The target is a bacterial 3'-5' exoribonuclease, and the binder is a nanobody, numbered sequentially rather than by an antibody scheme. All structures and binding outcomes here are computed, not measured.

Target: MTFKPFTDNIIFYDTEFSSLDPYKGEIISIGAVKMNGEEFYCELEFDGEYSDWVKENLLYTLTAPKVSRAEAQELLLEFVGPNKPYMLAYVNQFDTIYTHKLFGGREVDRSPFYWLPLDFASVLVGLGYNPEVFKADDYTKLAKELGVPIKTGHTHNALDDAKFLREIYLALITKR

Starting design: EVQLVESGGGLVQAGGSLRLSCVASGIIYPLLFQAWYRQPPGNERDWVATIIRSSTKYADSVKGRFTVSRDNAKNTLYLQMNSLEPEDTATYYCWDNRKNIWGQGTLVTVSS

Structure prediction before any mutation:
Amino acid sequence: MTFKPFTDNIIFYDTEFSSLDPYKGEIISIGAVKMNGEEFYCELEFDGEYSDWVKENLLYTLTAPKVSRAEAQELLLEFVGPNKPYMLAYVNQFDTIYTHKLFGGREVDRSPFYWLPLDFASVLVGLGYNPEVFKADDYTKLAKELGVPIKTGHTHNALDDAKFLREIYLALITKR
Amino acid sequence: EVQLVESGGGLVQAGGSLRLSCVASGIIYPLLFQAWYRQPPGNERDWVATIIRSSTKYADSVKGRFTVSRDNAKNTLYLQMNSLEPEDTATYYCWDNRKNIWGQGTLVTVSS
Repeated sequence: MTFKPFTDNIIFYDTEFSSLDPYKGEIISIGAVKMNGEEFYCELEFDGEYSDWVKENLLYTLTAPKVSRAEAQELLLEFVGPNKPYMLAYVNQFDTIYTHKLFGGREVDRSPFYWLPLDFASVLVGLGYNPEVFKADDYTKLAKELGVPIKTGHTHNALDDAKFLREIYLALITKR
Repeated sequence: EVQLVESGGGLVQAGGSLRLSCVASGIIYPLLFQAWYRQPPGNERDWVATIIRSSTKYADSVKGRFTVSRDNAKNTLYLQMNSLEPEDTATYYCWDNRKNIWGQGTLVTVSS
């Protein structure tokens, strides 16, 4: 199964949040990978409340240096650059809204990304895949089918997930 | 291949100085930010210093004694450690945000 994307101005993106409550949740880590393979990772200081799930399942994985929220904005703007790439993420609604909140939340133009998000779950639906394969630890089956190497022993963090997303995407656009 | 390699550790008397280096190889796009952490024997890694572009930040325990800097032409991060104390004994690690990678560490031992 193949598809021909309309652009290569894409950044593969994943974030972790303090909670899934759209009014309280904020980004606590960012992983990003450009089409050319350049990578970015940061963890963000956060003074608010974490959901119980985040306390129990996510915080212990956040072992990298942390930056202020203002510093994260500046770093991400510098990494992404001025060309307004599309953000491609799995279940993109969370990544998009929390990134807009990081940048002040008032106008879509304050984010370095183009306003129209690309949701990888929807890409999978359009190609005839069950998108739940990403969530149900069946990614090994999809990766194997596409010939994408699987890194064993990886921890779930935003950069690793963004890199994997890019590898799967590249395999989908090159299969004929 | 991408690697961070720390060097410059060793045994030093209290009150002495050391300069640590961290050389990044295999990364050709611009540096955004790097950090130093240390792990005392039997303890967790503790933040030491961060450099973001030209801005620097330090843990309270090292402020005024340690200085982080870098030479972008050599792709090298430095930590100048002055007025060393026995509690500074640790394995020192550098970190680079471009690949979220740590070096192997360099041991610093400060004797009384």

The nanobody sits across a target strand (E38 to Y41), a loop (A64 to V67) and a helix (E71 to F79). Its CDR1 and CDR3 meet the strand, while CDR1 and CDR2 cover the helix. Binder residues F33, A35, Y37, W95 and W102 gather around the target's P65. Below, mutated residues are always the binder's, and their contacts are the target's.

## Step 1: CDR1 and CDR2

The mutations are L32Y, F33I and I52L. L32 rests against F40, E78 and F79, F33 against P65, V67 and L75, and I52 against E71 and L75.

The variant's predicted affinity for the target falls sharply, and no reliable pose emerges. All three side chains remain largely nonpolar, so this patch may be sensitive to shape.

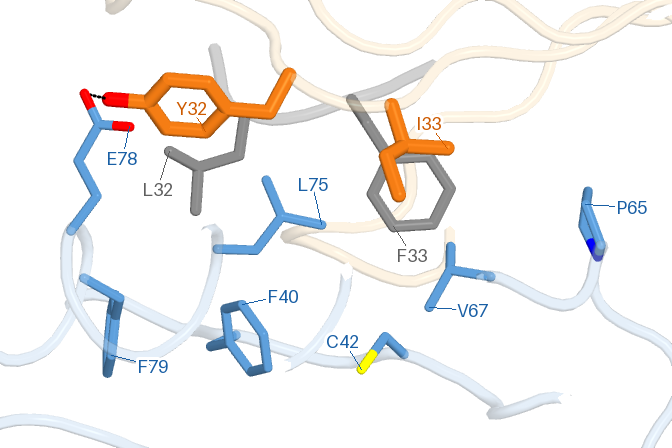
L32Y and F33I near target F40, P65, L75 and F79, with old side chains gray, new ones orange and target residues blue. Each close-up shows one of several predicted models, with close polar atoms joined by dashes; a bond that most other predictions lack is treated as absent in the text.

## Step 2: CDR1 and CDR3

L32N comes with R98H and K99H. L32 lies in the F40/F79 patch, R98 grazes E39 and F40, and K99 forms a salt bridge with E39.

Carrying these mutations, the binder is expected to attach much less firmly, and its placement is uncertain. A polar amide probably suits two phenylalanines poorly, though the histidines may contribute.

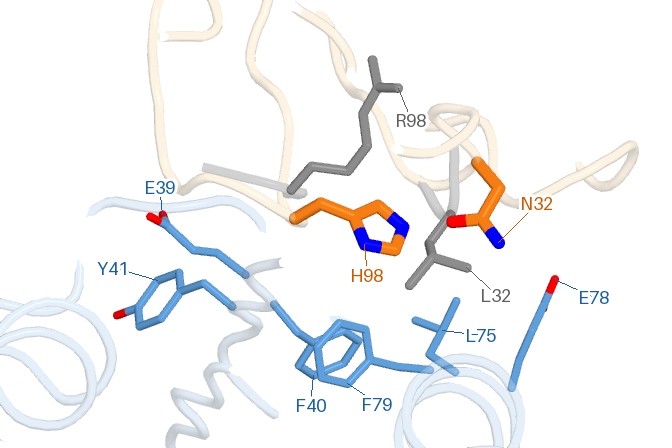
L32N and R98H, overlaid on the earlier pose, near target E39, F40 and F79.

## Step 3: Positions 52 and 97

I52W enlarges a side chain touching E71 and L75. N97D replaces a residue that hydrogen-bonds to the backbone of Y41 through both its backbone and its side chain.

Placed in the running best, the pair shifts predicted binding very unfavorably, leaving no dependable pose. Tryptophan may crowd the helix, and aspartate lacks asparagine's side-chain hydrogen-bond donor.

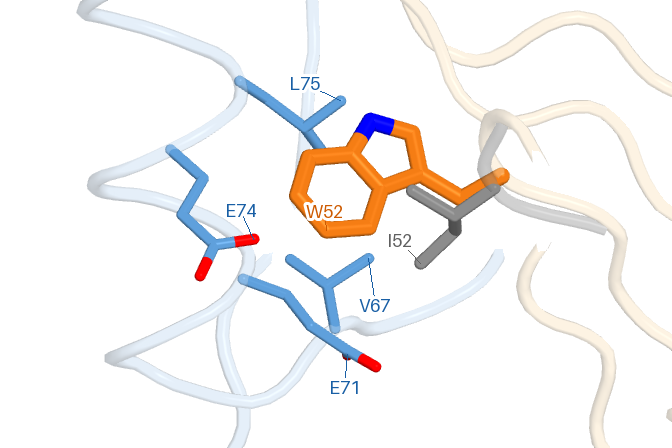
I52W, overlaid on the earlier pose, beside target V67, E71, E74 and L75.

## Step 4: Along the strand

This step combines Y29D, L32K, R98G and N100S. Y29 lies against E38 and E39 and hydrogen-bonds to the E39 backbone. L32 contacts F40, E78 and F79, R98 brushes the strand, and N100 leans on Y41.

Engineered into the running best, the mutations greatly loosen modelled binding, and the pose is unresolved. Plausibly, aspartate is repelled by the strand's glutamates and lysine brings charge into a nonpolar patch.

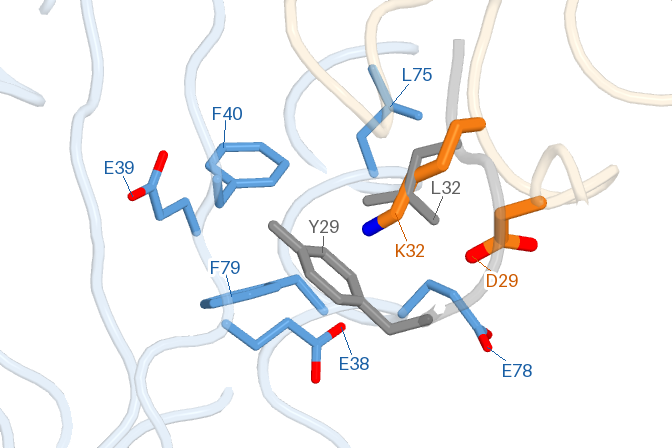
L32K and Y29D near target E38, E39, F40 and F79.

## Step 5: Positions 57 and 97

K57S changes the lysine that pairs with E71, and N97R changes the asparagine bonded to Y41.

Predicted affinity drops steeply, with no trustworthy pose. Serine cannot make the salt bridge, and arginine may be too long for asparagine's place. Either could explain the loss.

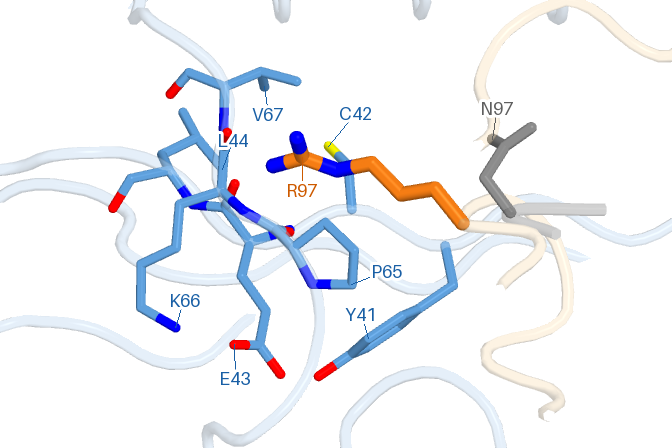
N97R, overlaid on the earlier pose, near target Y41, C42 and P65.

## Step 6: Neighbors in CDR3

N97G and R98S shorten the residue bonded to Y41 and its neighbor, which only skims E39 and F40.

With both, the binder is predicted to hold far less firmly and finds no settled position. Glycine could keep the backbone pairing, but it has no side chain to bond with and may make the loop too flexible.

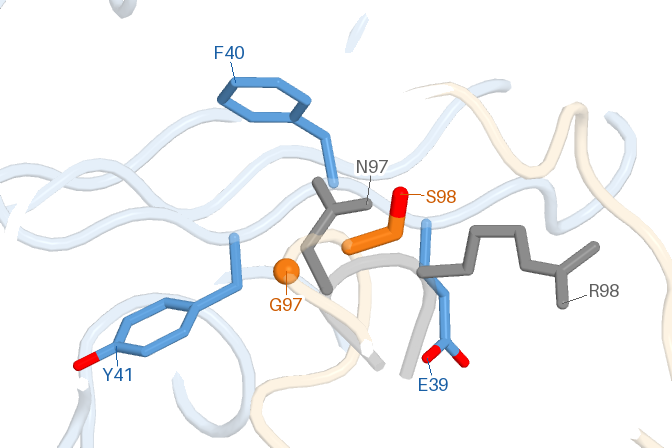
N97G and R98S beside target E39, F40 and Y41.

## Step 7: Both loops

The mutations are I28P, P30K, F33L and K99G. I28 and P30 make no lasting contact, F33 touches P65, V67 and L75, and K99 pairs with E39.

Together they shift predicted binding favorably, and all four carry forward into a new running best.

K30 now lies against E78 and forms a salt bridge with it, while P28 stays clear. L33 keeps V67 and L75 but gives up P65, and G99 only grazes E39 and L159. The new charge pair may help, though no mutation is tested alone. The salt bridge to E39 appears dispensable in this setting.

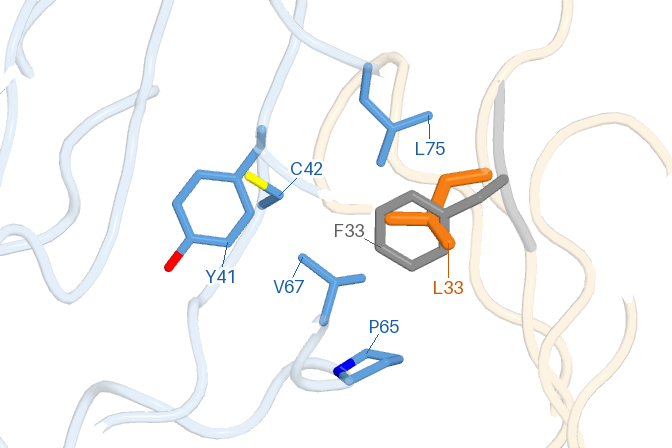
F33L among target P65, V67 and L75.

## Step 8: Strand and helix contacts

Y29L, L33Y, N97D and N100P enter together. Y29 touches E38 and bonds to the E39 backbone, L33 sits on V67 and L75, and N97 and N100 both engage Y41.

In the running best, they severely loosen predicted binding, and no convincing pose remains. Proline removes a backbone donor near N97, aspartate removes a side-chain donor, and tyrosine at 33 may bury a hydroxyl.

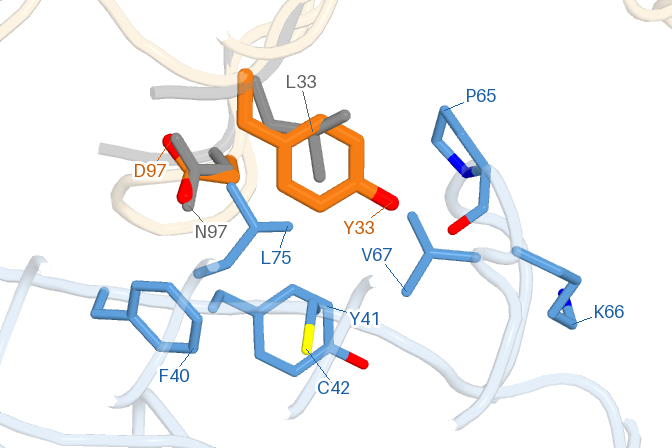
L33Y and N97D, overlaid on the earlier pose, near target Y41, V67 and L75.

## Step 9: Rings at 33, 52 and 99

L33Y and I52F replace two residues that share L75, with L33 also touching V67 and I52 touching E71. G99P changes a residue in faint contact with E39 and L159.

The variant's computed affinity decreases greatly, and its pose is uncertain. Two aromatic rings may overfill the space above L75, or proline may distort CDR3.

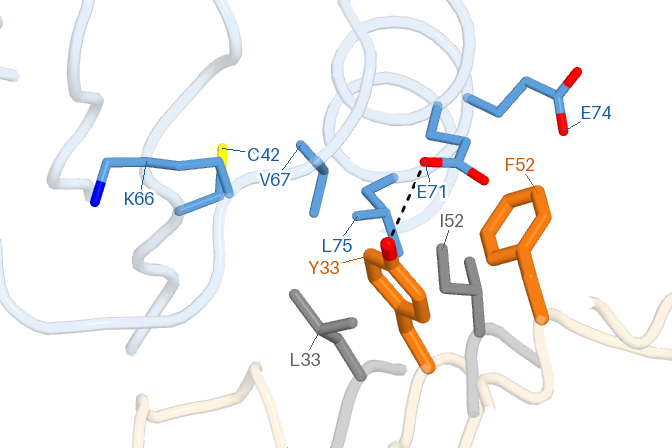
L33Y and I52F near target V67, E71 and L75.

## Step 10: Positions 53 and 95

R53G removes a side chain that forms a salt bridge with E78. W95Y changes the ring lying on A64 and P65.

Carrying both, the binder is expected to attach more firmly, and this becomes the running best.

G53 makes no stable contact, and Y95 covers the same two residues. Y29 trades its packing on E38 and its bond to the E39 backbone for a hydrogen bond to E38 and contact with E78. K30 gains a backbone hydrogen bond with E78. Removing arginine may give CDR1 room at that glutamate.

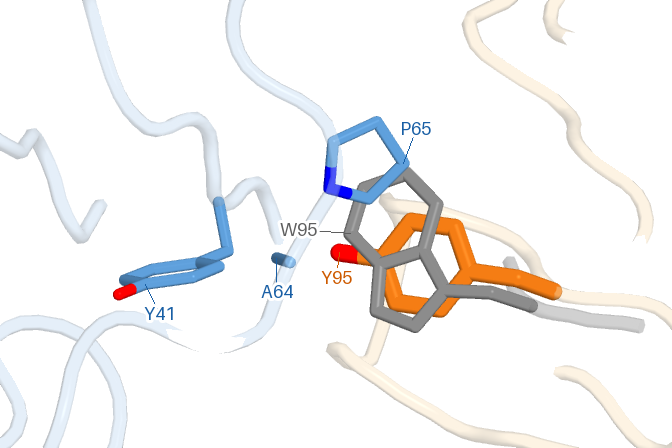
W95Y beside target Y41, A64 and P65.

## Step 11: Nonpolar replacements

The mutations are L31V, Y95V, N97F and N100L. L31 lies along E74, L75 and E78, Y95 covers A64 and P65, and N97 and N100 meet Y41.

The set shifts modelled binding strongly for the worse, with no credible pose. Valine probably covers P65 less well than a ring does, and phenylalanine cannot supply asparagine's side-chain hydrogen bond.

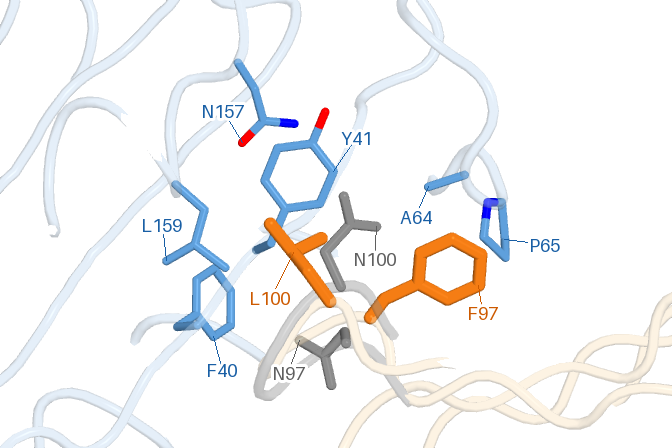
N100L and N97F, overlaid on the earlier pose, near target F40, Y41 and L159.

## Step 12: Positions 54 and 95

S54D changes a CDR2 residue with no persistent contact. Y95W restores tryptophan where tyrosine touches A64 and P65.

The pair roughly preserves predicted binding, so the running best is unchanged. D54 stays off the target and W95 makes the same contacts as tyrosine, suggesting that either ring serves.

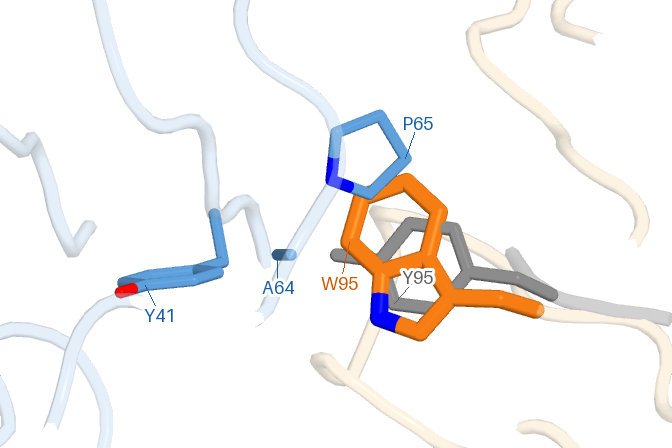
Y95W near target Y41, A64 and P65.

## Step 13: Positions 54, 55 and 95

S54D and Y95W return with S55K, which replaces a serine just brushing E71.

Predicted affinity is about maintained, and nothing carries forward. D54 and W95 behave as before, while K55 rests against E71 and forms a salt bridge. It brings no evident gain over step 12, perhaps because exposed charge pairs compete with water.

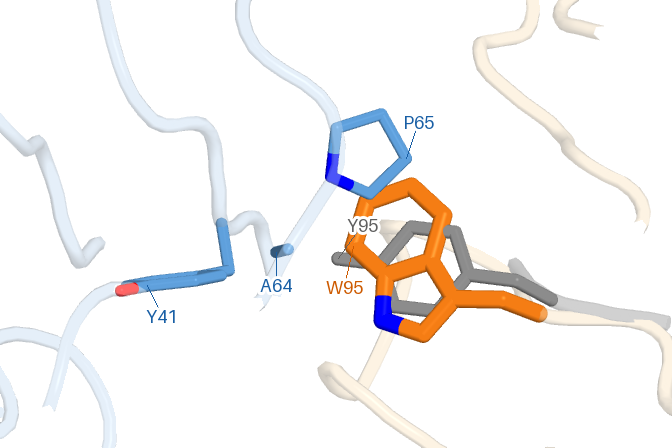
Y95W alongside target Y41, A64 and P65.

## Step 14: All three CDRs

This step makes Y29G, L31I, I52K and G99A. Y29 engages E38 and E78, L31 lines the helix, I52 touches V67, E71 and L75, and G99 skims E39 and L159.

So changed, the binder is predicted to attach less firmly, and the mutations are dropped.

G29 hardly reaches E38, I31 leaves the helix, and A99 behaves like glycine. K52 keeps L75 and pairs with E74, but L33 loses V67. K30 swaps its backbone bond with E78 for a salt bridge, while P28 and L32 gain contact with E38 and F40. These gains apparently fail to offset the lost tyrosine and the thinner cover on V67.

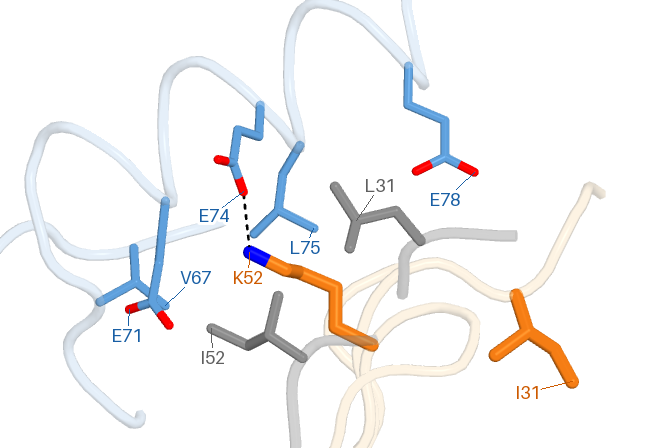
I52K and L31I near target V67, E71, E74, L75 and E78.

## Step 15: Positions 31, 55 and 95

L31M joins S55K and Y95W. L31 contacts E74, L75 and E78, S55 grazes E71, and Y95 lies on A64 and P65.

Placed in the running best, the three shift predicted binding favorably and are kept.

Neither M31 nor K55 makes a lasting contact, and W95 holds A64 and P65. Y29 returns to packing on E38 and bonding to the E39 backbone, and K30 exchanges its backbone bond with E78 for a salt bridge. Comparison with step 13 points to L31M or to keeping S54, but the contacts do not clearly explain the gain.

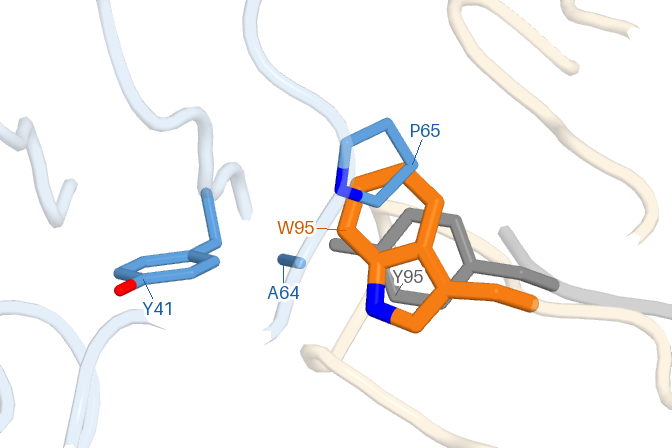
Y95W shown with target Y41, A64 and P65.

## The resulting design

The overall best comes from step 15. It carries I28P, P30K, L31M, F33L, R53G, S55K and K99G, with W95 restored. Its interface is confidently modelled, and its predicted binding is far better than the starting design's.

Final design: EVQLVESGGGLVQAGGSLRLSCVASGIPYKMLLQAWYRQPPGNERDWVATIIGSKTKYADSVKGRFTVSRDNAKNTLYLQMNSLEPEDTATYYCWDNRGNIWGQGTLVTVSS

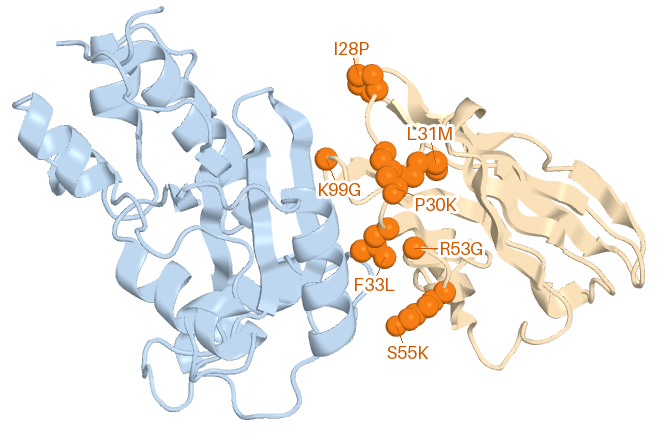
The final complex, with the target pale blue, the binder pale orange and side chains that differ from the start as orange spheres.

## What this target wants

The predictions favor a closely fitted nonpolar center: binder L32 on target F40 and F79, binder L33 and I52 around target L75, and a ring at binder position 95 over target A64 and P65, supported by binder A35 and Y37. Along the target's strand, they favor binder Y29 at E38 and E39, and asparagines at binder positions 97 and 100 against Y41. On the helix, binder K30 and K57 pair with target E78 and E71, while the starting salt bridges from binder R53 and K99 can go.

Every variant replacing binder Y29, L32, I52, N97 or N100 is predicted to bind less well, although each carries other mutations too. The predictions therefore favor keeping these residues, avoiding polar groups at 32, tyrosine at 33 and bulky rings at 52, and never trading nonpolar fit merely for another salt bridge.